Shaping an antibody to fit a bacterial SCP domain

The target was an SCP domain-containing protein from Actinomycetota. Its site centred on a loop, flanked by arginine-bearing helices and bordered by a strand. All structures and binding outcomes described here were computed rather than measured.

Target sequence: MYCGVNVLRGAFRLASVRGNGPLNRSSLLKVNAVRRCGFSHTPCGMSFMATFRRAGYLPARALGENLAWGQAELGSPLQTLAAWLESPPHRANLLSGRWRDLGIAVQQGRIFGHDDVSLWVMEFGRR

Starting antibody Fv: VH: DVQLQESGPGLVKPSQSLSLTCSVTGYSITSAAVWNWIRQFPGNKLEWMGYIDGDGVTLYNPSLKNRVSITRDTSKNQFFLKLNSVTAEDTARYYCTRNYSHSSYWGQGTLVTVSA VL: DIVMTQSQKFMSTSVGDRVSITCKASQNIGSYLAWYQQKPGQSPKLLIYSASNRYTGVPDRFTGSGSGTDFTLTINNMKSEDLADYFCQQPYSDTTTFGAGTKLELK

Backbone model:
């Protein structure tokens, strides 16, 4: 997934984003909450920023997030990126020059009442 | 259906503490959600006071942190507001609410008047 | 704290009108904004979450738009039951904040 994002950004002549430990932790906290509480940027009633704060990423100048889930091949890294590129707000996050940092997490299994689901959280940031 | 009901004294004297109870039915307060206290002043301004989540973790509005505490009794499925050292500026309608991913349930609210 | 500004406290309108209520955030909050409706004697009710998604049971005539700092709630074909106070709210930060509200009134 990291390589795919930076290949995509390079094709659009954007600077690469760097993998970031705190954003990976934030993404993991978010994907666990989304799995438990439903598909939302504010799962379980938490604020959008809550996982970024808990993970130690804040303060930040800018934050962004893409969420997706899909069954079988539709949940693959490549298909997930393709789906985000076809969605204007998700594409805007992938191709924004605002970010320096990237975090990624995925959960696989029976999710939202469906078998063979991949649930993705991708988080963007600039400190 | 989730229902929330506020209860407590409607009149509190200045310098005393305001104590309210939110009784919750149809959903466990230990389940994943955020349980808030929000007040509405004369003139309709809304202020979030704080929450307790399903794990018992609290967070308070920094403007109130020295005066406010939120607790719960999981066996009664209730959570509580305590606001210390009240003044007339604390006169408001107090709501308890439950926030979940795409939903927000509000009680009917209870009016608390702070007056000598 | 993130300040939410609703510049119009009152708006006069007529049944059948298209009404737009604005909300401005003091910083970029993405699309993490909610709209609430409060009728006299009632608690606030959620209308719109995530800037543009209608909550369950909300009529199609309510639409939310905007991102970043500028947000709009639009009521198409205004009905008498839509006369209420409208509040924006940001769930972006841990300290959630509300706009001061906009009251819709009949001309």

Numbering runs sequentially along each chain. Antibody residues are marked VH or VL, and unmarked residues belong to the target. Each variant was built from, and compared with, the best design so far, called the incumbent.

The first variant put leucine in place of VH Val34, which touched Gly45; phenylalanine in place of VL Tyr92, which lay against Phe48 and Met49; and glutamate in place of VL Asp94, which bonded to Ser47 and Arg53. Predicted affinity fell sharply. No reliable pose emerged, so no single replacement could be blamed.

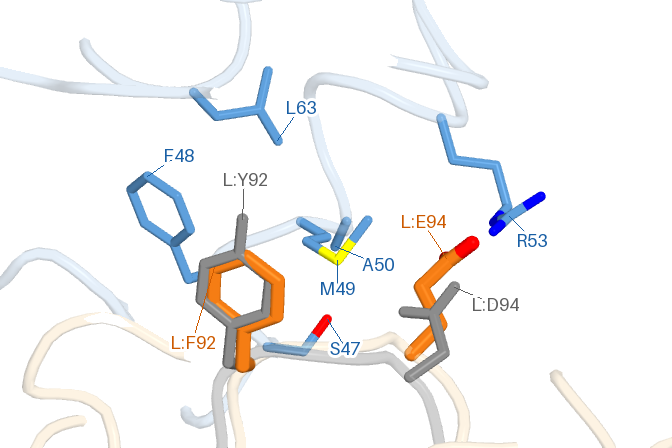
Phenylalanine at VL 92 and glutamate at VL 94 near Phe48, Met49 and Arg53, with old side chains gray, new ones orange and the target blue. These views use one predicted model apiece and draw its polar contacts as dashes; a bond that most other predictions lack is treated as absent in the text.

Next came methionine in place of VH Ala32, threonine in place of VL Tyr32 and lysine in place of VL Tyr92. The alanine had touched Arg36 and Cys44, and both tyrosines Phe48. This variant was far less likely to bind, by the model, and could not be placed confidently. Stripping aromatic rings from around Phe48 may have contributed.

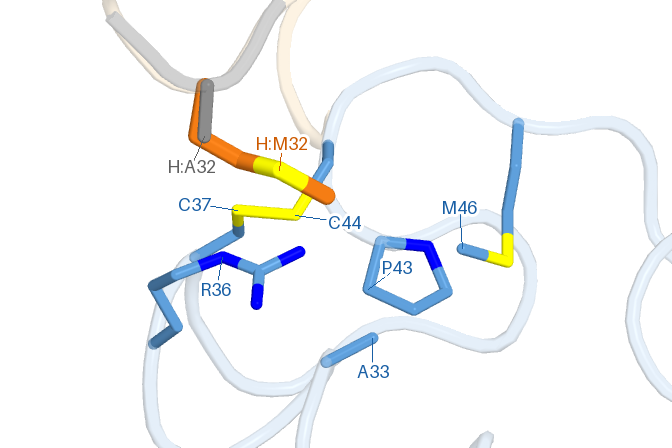
Methionine at VH 32, overlaid on the earlier pose near Arg36 and Cys44.

Valine in place of VH Ser101, which hydrogen-bonded to the backbone of Cys37 and Cys44, was paired with phenylalanine in place of VL Tyr92. The modelled interface deteriorated. The phenylalanine kept the tyrosine's contacts, while valine merely rested against Cys37 and Pro43, making the lost serine hydroxyl the likelier cause.

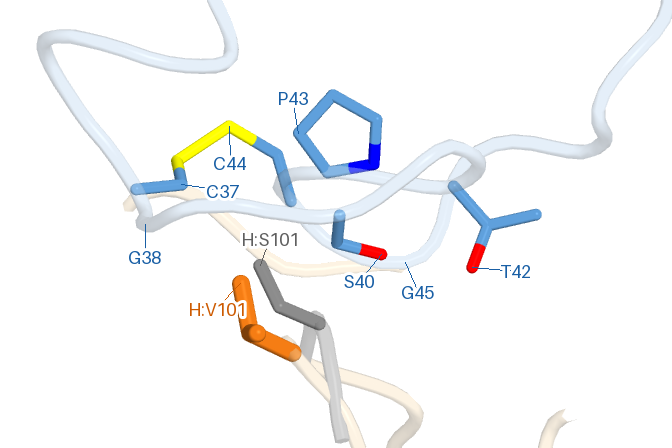
Valine at VH 101 with Cys37, Pro43 and Cys44.

Another variant had glutamate in place of VH Asp53, which grazed Arg54; asparagine in place of VL Tyr32, against His41 and Phe48; and tyrosine in place of VL Asp94, the partner of Arg53. It was predicted to weaken binding greatly and gave no dependable pose. Losing both a ring and a salt-bridging acid was a plausible reason.

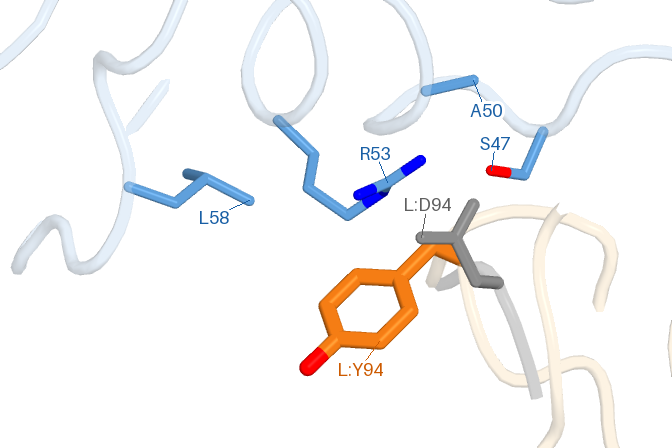
Tyrosine at VL 94 near Ser47, Ala50 and Arg53.

Glutamate in place of VL Ser31 altered a residue with no lasting target contact. It was predicted to be tolerated, and the incumbent stayed. The glutamate only brushed Pro89.

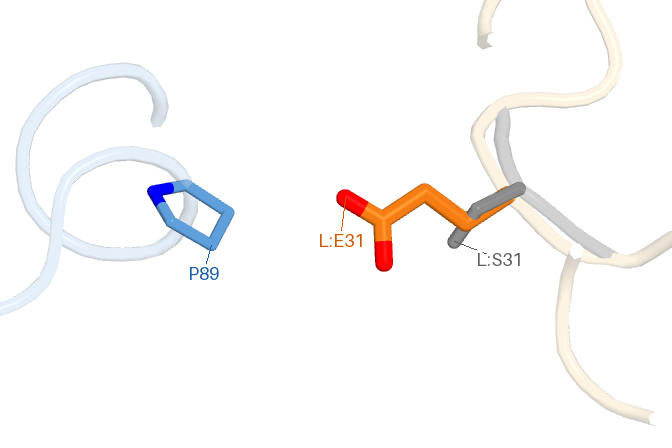
Glutamate at VL 31 with Pro89.

Lysine in place of VL Gly30 also changed a position without a steady partner. Predicted affinity fell. The pose became uncertain, leaving no contacts to explain why.

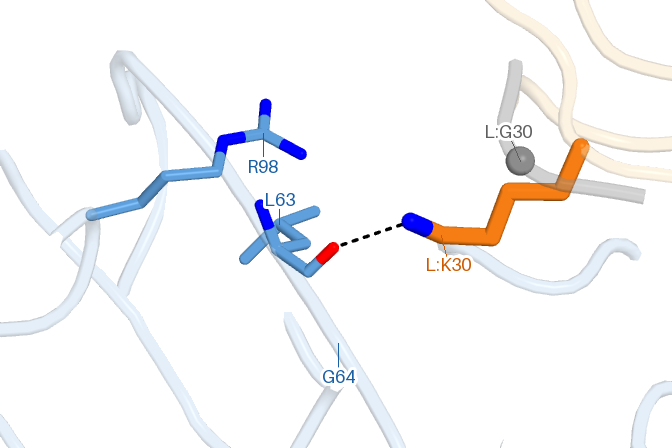
Lysine at VL 30 near Leu63, Gly64 and Arg98.

Leucine in place of VL Pro91, whose backbone bonded to that of Phe48, came with lysine in place of VL Ser93, which skimmed Ser47 and Met49. The pair was predicted to be very damaging. Without a trustworthy pose, their effects could not be separated.

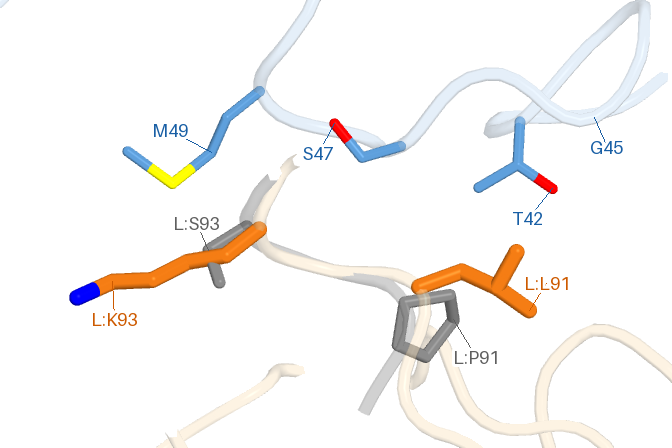
Leucine at VL 91 and lysine at VL 93 near Thr42, Ser47 and Met49.

The next variant combined tyrosine in place of VH Leu59, which had no steady contact, serine in place of VL Pro91, beside Phe48, and glutamate in place of VL Asp94, beside Arg53. The modelled interface improved, and all three replacements entered the incumbent. The tyrosine lay against Arg53, the serine preserved the backbone bond, and the glutamate kept the salt bridge while reaching Ala50.

Elsewhere, VH Tyr51 hydrogen-bonded to Arg54, and VH Asp53 and VH Asp55 formed salt bridges with Arg54 and Arg36, respectively. Fuller engagement of the arginines apparently outweighed the loss of VH Ser101's bonds and VH His102's packing against Ser40, though no replacement could take sole credit.

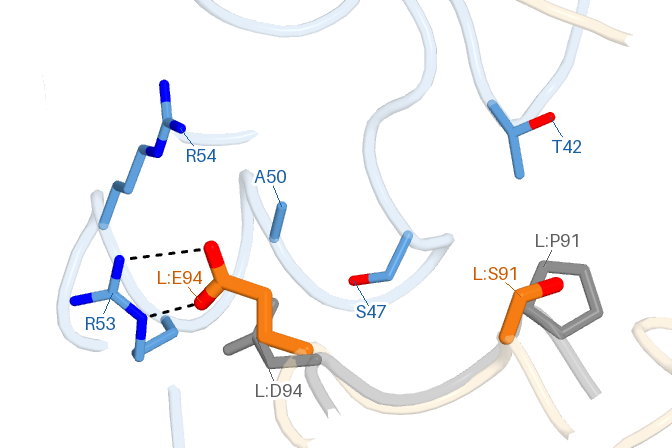
Glutamate at VL 94 and serine at VL 91 with Thr42, Ser47, Ala50 and Arg53.

Tryptophan in place of VL Tyr92 enlarged the ring against Phe48 and Met49. The variant was less likely to bind, by the model. Its contacts were unchanged and did not explain the decline.

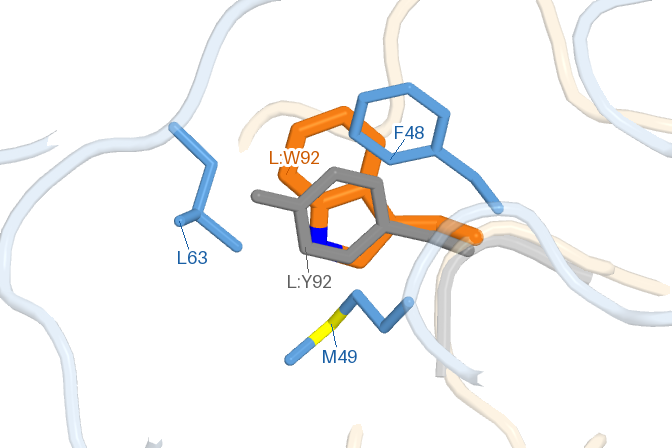
Tryptophan at VL 92 with Phe48, Met49 and Leu63.

Phenylalanine in place of VL Tyr32 removed the hydroxyl from a ring touching His41, Thr42 and Phe48. Predicted affinity rose, and the replacement was kept. The partners stayed the same, but the hydroxyl had shown no hydrogen bond to the target, so a wholly nonpolar ring may have been easier to bury.

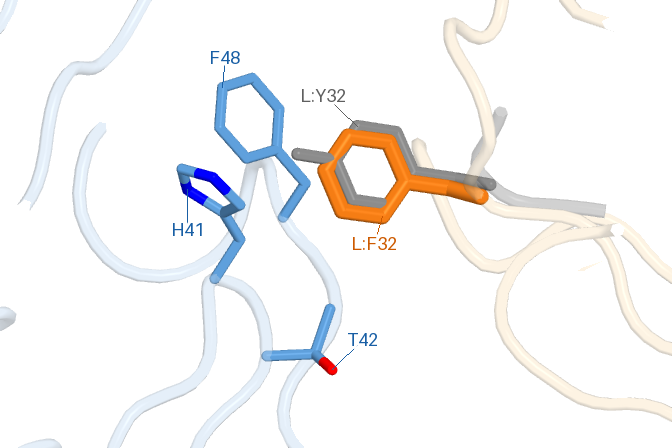
Phenylalanine at VL 32 with His41, Thr42 and Phe48.

Lysine in place of VL Gly30 and glutamate in place of VL Ser31, both positions still lacking steady contacts, were then tried together. They were predicted to strengthen binding and joined the incumbent. The lysine lay along Phe48 and hydrogen-bonded to the Leu63 backbone, while the glutamate grazed His41. Neither had helped alone in the starting design, so the gain probably depended on their pairing, the intervening replacements, or both.

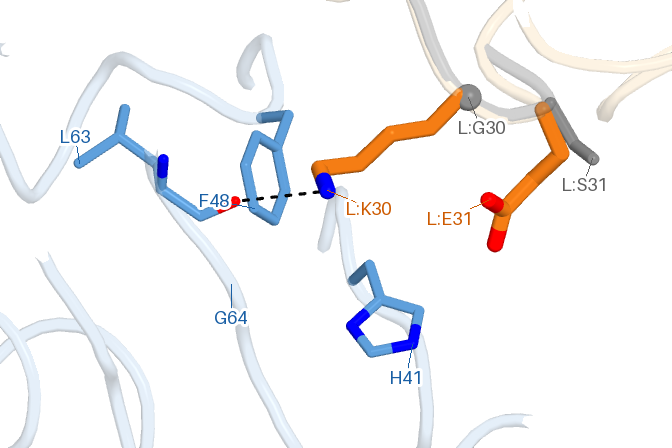
Lysine at VL 30 and glutamate at VL 31 with His41, Phe48 and Leu63.

Aspartate in place of VH Asn99 added charge at a position in faint contact with Cys44 and Gly45. Predicted affinity held about level, and the asparagine stayed. The acid made the same light contacts and found no charged partner on the target.

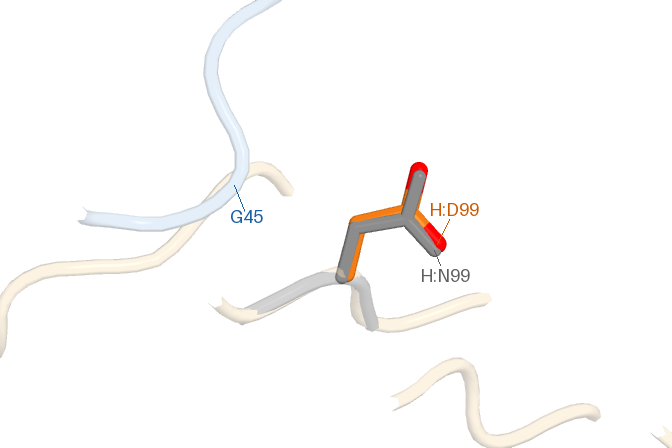
Aspartate at VH 99 with Gly45.

Tryptophan in place of VL Tyr92, still against Phe48 and Met49, was tested on the updated incumbent. The modelled interface deteriorated. The ring reached Leu63 and VH Val34 gained a backbone bond to Cys44, but VL Lys30 lost Phe48 and VH Ala32 lost Arg36. With both attempts unfavorable, tryptophan may simply have been too bulky here.

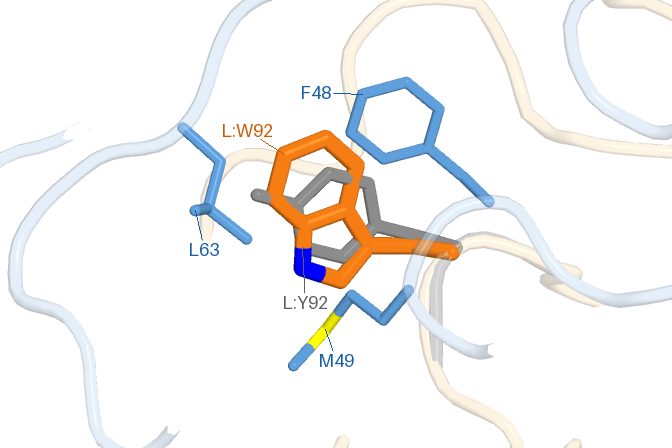
Tryptophan at VL 92 beside Phe48, Met49 and Leu63.

Glutamate in place of VH Val57, at the fringe of Arg54, accompanied tyrosine in place of VL Ser91, backbone-bonded to Phe48. The combination was predicted to be advantageous and became the incumbent. The tyrosine kept that bond and added packing against Thr42, and VH Asn99 settled against Gly45. The glutamate only skimmed Arg54, though its charge suited the neighborhood. Either replacement could have supplied the gain.

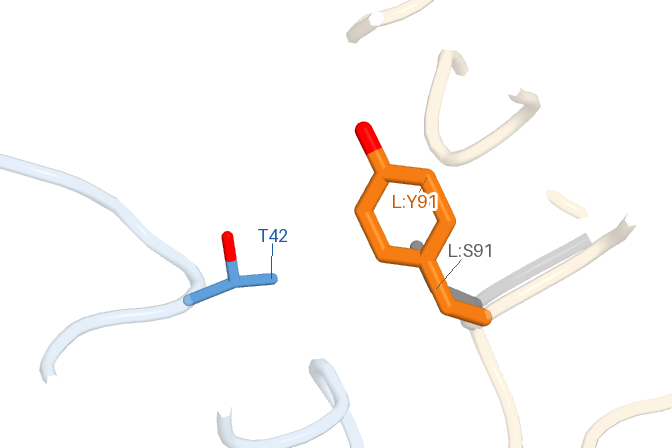
Tyrosine at VL 91 with Thr42.

Histidine in place of VH Ala32, against Arg36 and Cys44, was joined by phenylalanine in place of VH Val34, against Gly45. Predicted affinity barely moved, and neither was retained. The larger side chains also reached Cys37 and Met46, but VH Asp55 lost its salt bridge to Arg36, perhaps cancelling the benefit.

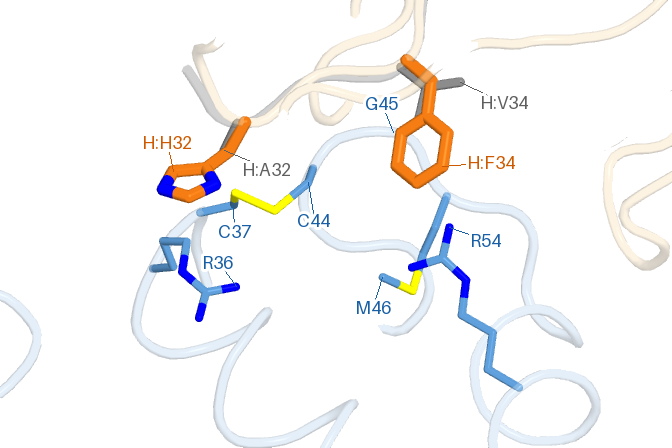
Histidine at VH 32 and phenylalanine at VH 34 with Arg36, Cys37, Cys44 and Met46.

Tryptophan in place of VH Asp55, the partner of Arg36, came with valine in place of VL Glu31, which brushed His41. The variant was much less likely to bind, by the model, and had no convincing pose. The missing salt bridge was a natural suspect, although the glutamate might also have been supporting VL Lys30.

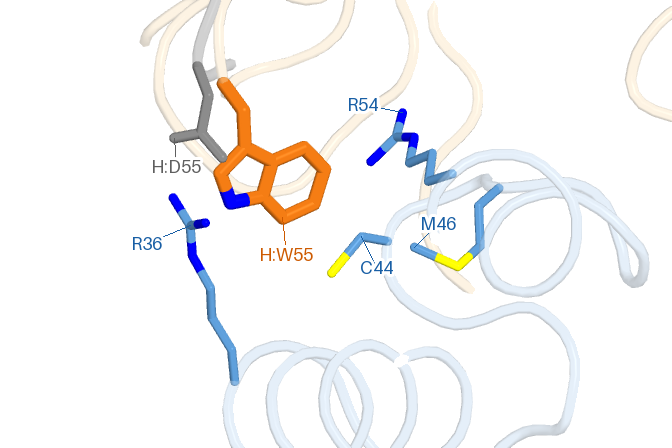
Tryptophan at VH 55, overlaid on the earlier pose near Arg36 and Arg54.

A further variant put asparagine in place of VH Tyr59, against Arg53; aspartate in place of VH Ser101, whose bond to Cys37 had returned; and phenylalanine in place of VH His102, which skimmed Ser40 and Thr42. Predicted affinity fell steeply. The aspartate bonded to Thr42 and Gly45, and VH Tyr100 gained contacts with Gly45 and Ser47, but the other new residues held nothing steadily. The bonds from VH Tyr51, VH Asp53 and VH Asp55 to Arg54 and Arg36 vanished, suggesting that new loop contacts could not compensate for releasing the arginines.

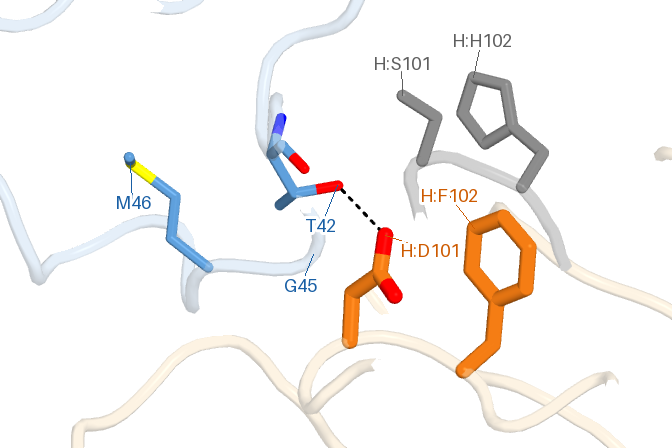
Aspartate at VH 101 and phenylalanine at VH 102 with Thr42, Gly45 and Met46, the old binder overlaid on the new pose.

The best design overall was thus the incumbent carrying VH Glu57 and VH Tyr59 with VL Lys30, VL Glu31, VL Phe32, VL Tyr91 and VL Glu94. It was predicted to bind far better than the start, with a confidently modelled interface.

Final sequence: VH: DVQLQESGPGLVKPSQSLSLTCSVTGYSITSAAVWNWIRQFPGNKLEWMGYIDGDGETYYNPSLKNRVSITRDTSKNQFFLKLNSVTAEDTARYYCTRNYSHSSYWGQGTLVTVSA VL: DIVMTQSQKFMSTSVGDRVSITCKASQNIKEFLAWYQQKPGQSPKLLIYSASNRYTGVPDRFTGSGSGTDFTLTINNMKSEDLADYFCQQYYSETTTFGAGTKLELK

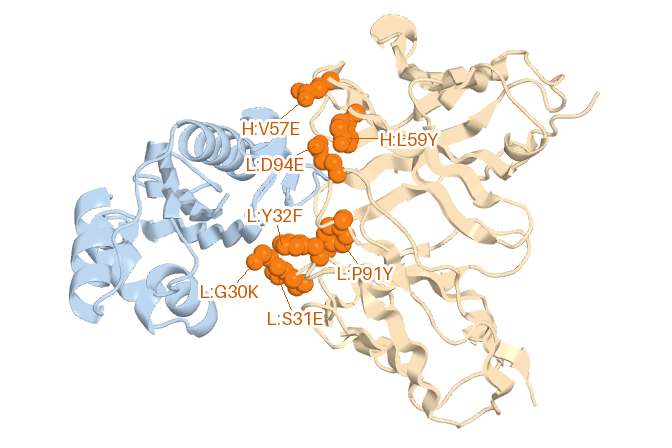
The final complex, with the target pale blue, the antibody pale orange and side chains that differ from the start as orange spheres.

The predictions favored a binder that met the target's arginines with acids: VH Asp55 for Arg36, VH Asp53 for Arg54 and VL Glu94 for Arg53, supported by tyrosines at VH 51 and VH 59. Around Phe48 they favored phenylalanine at VL 32, tyrosine at VL 92, and backbone hydrogen bonds from VL 91 and VL 92, with a tyrosine at VL 91 also covering Thr42. Lysine at VL 30 extended the interface to Leu63, but helped only in a later design alongside VL Glu31. Near Cys37 and Cys44, the preferred arrangement kept the ring of VH Tyr100 and the small hydroxyl side chain of VH Ser101, while extra bulk at VH 32 and VH 34 brought no net gain. The predictions argued against tryptophan at VL 92, and against combinations that removed the rings around Phe48 or gave up the salt bridges to the arginines.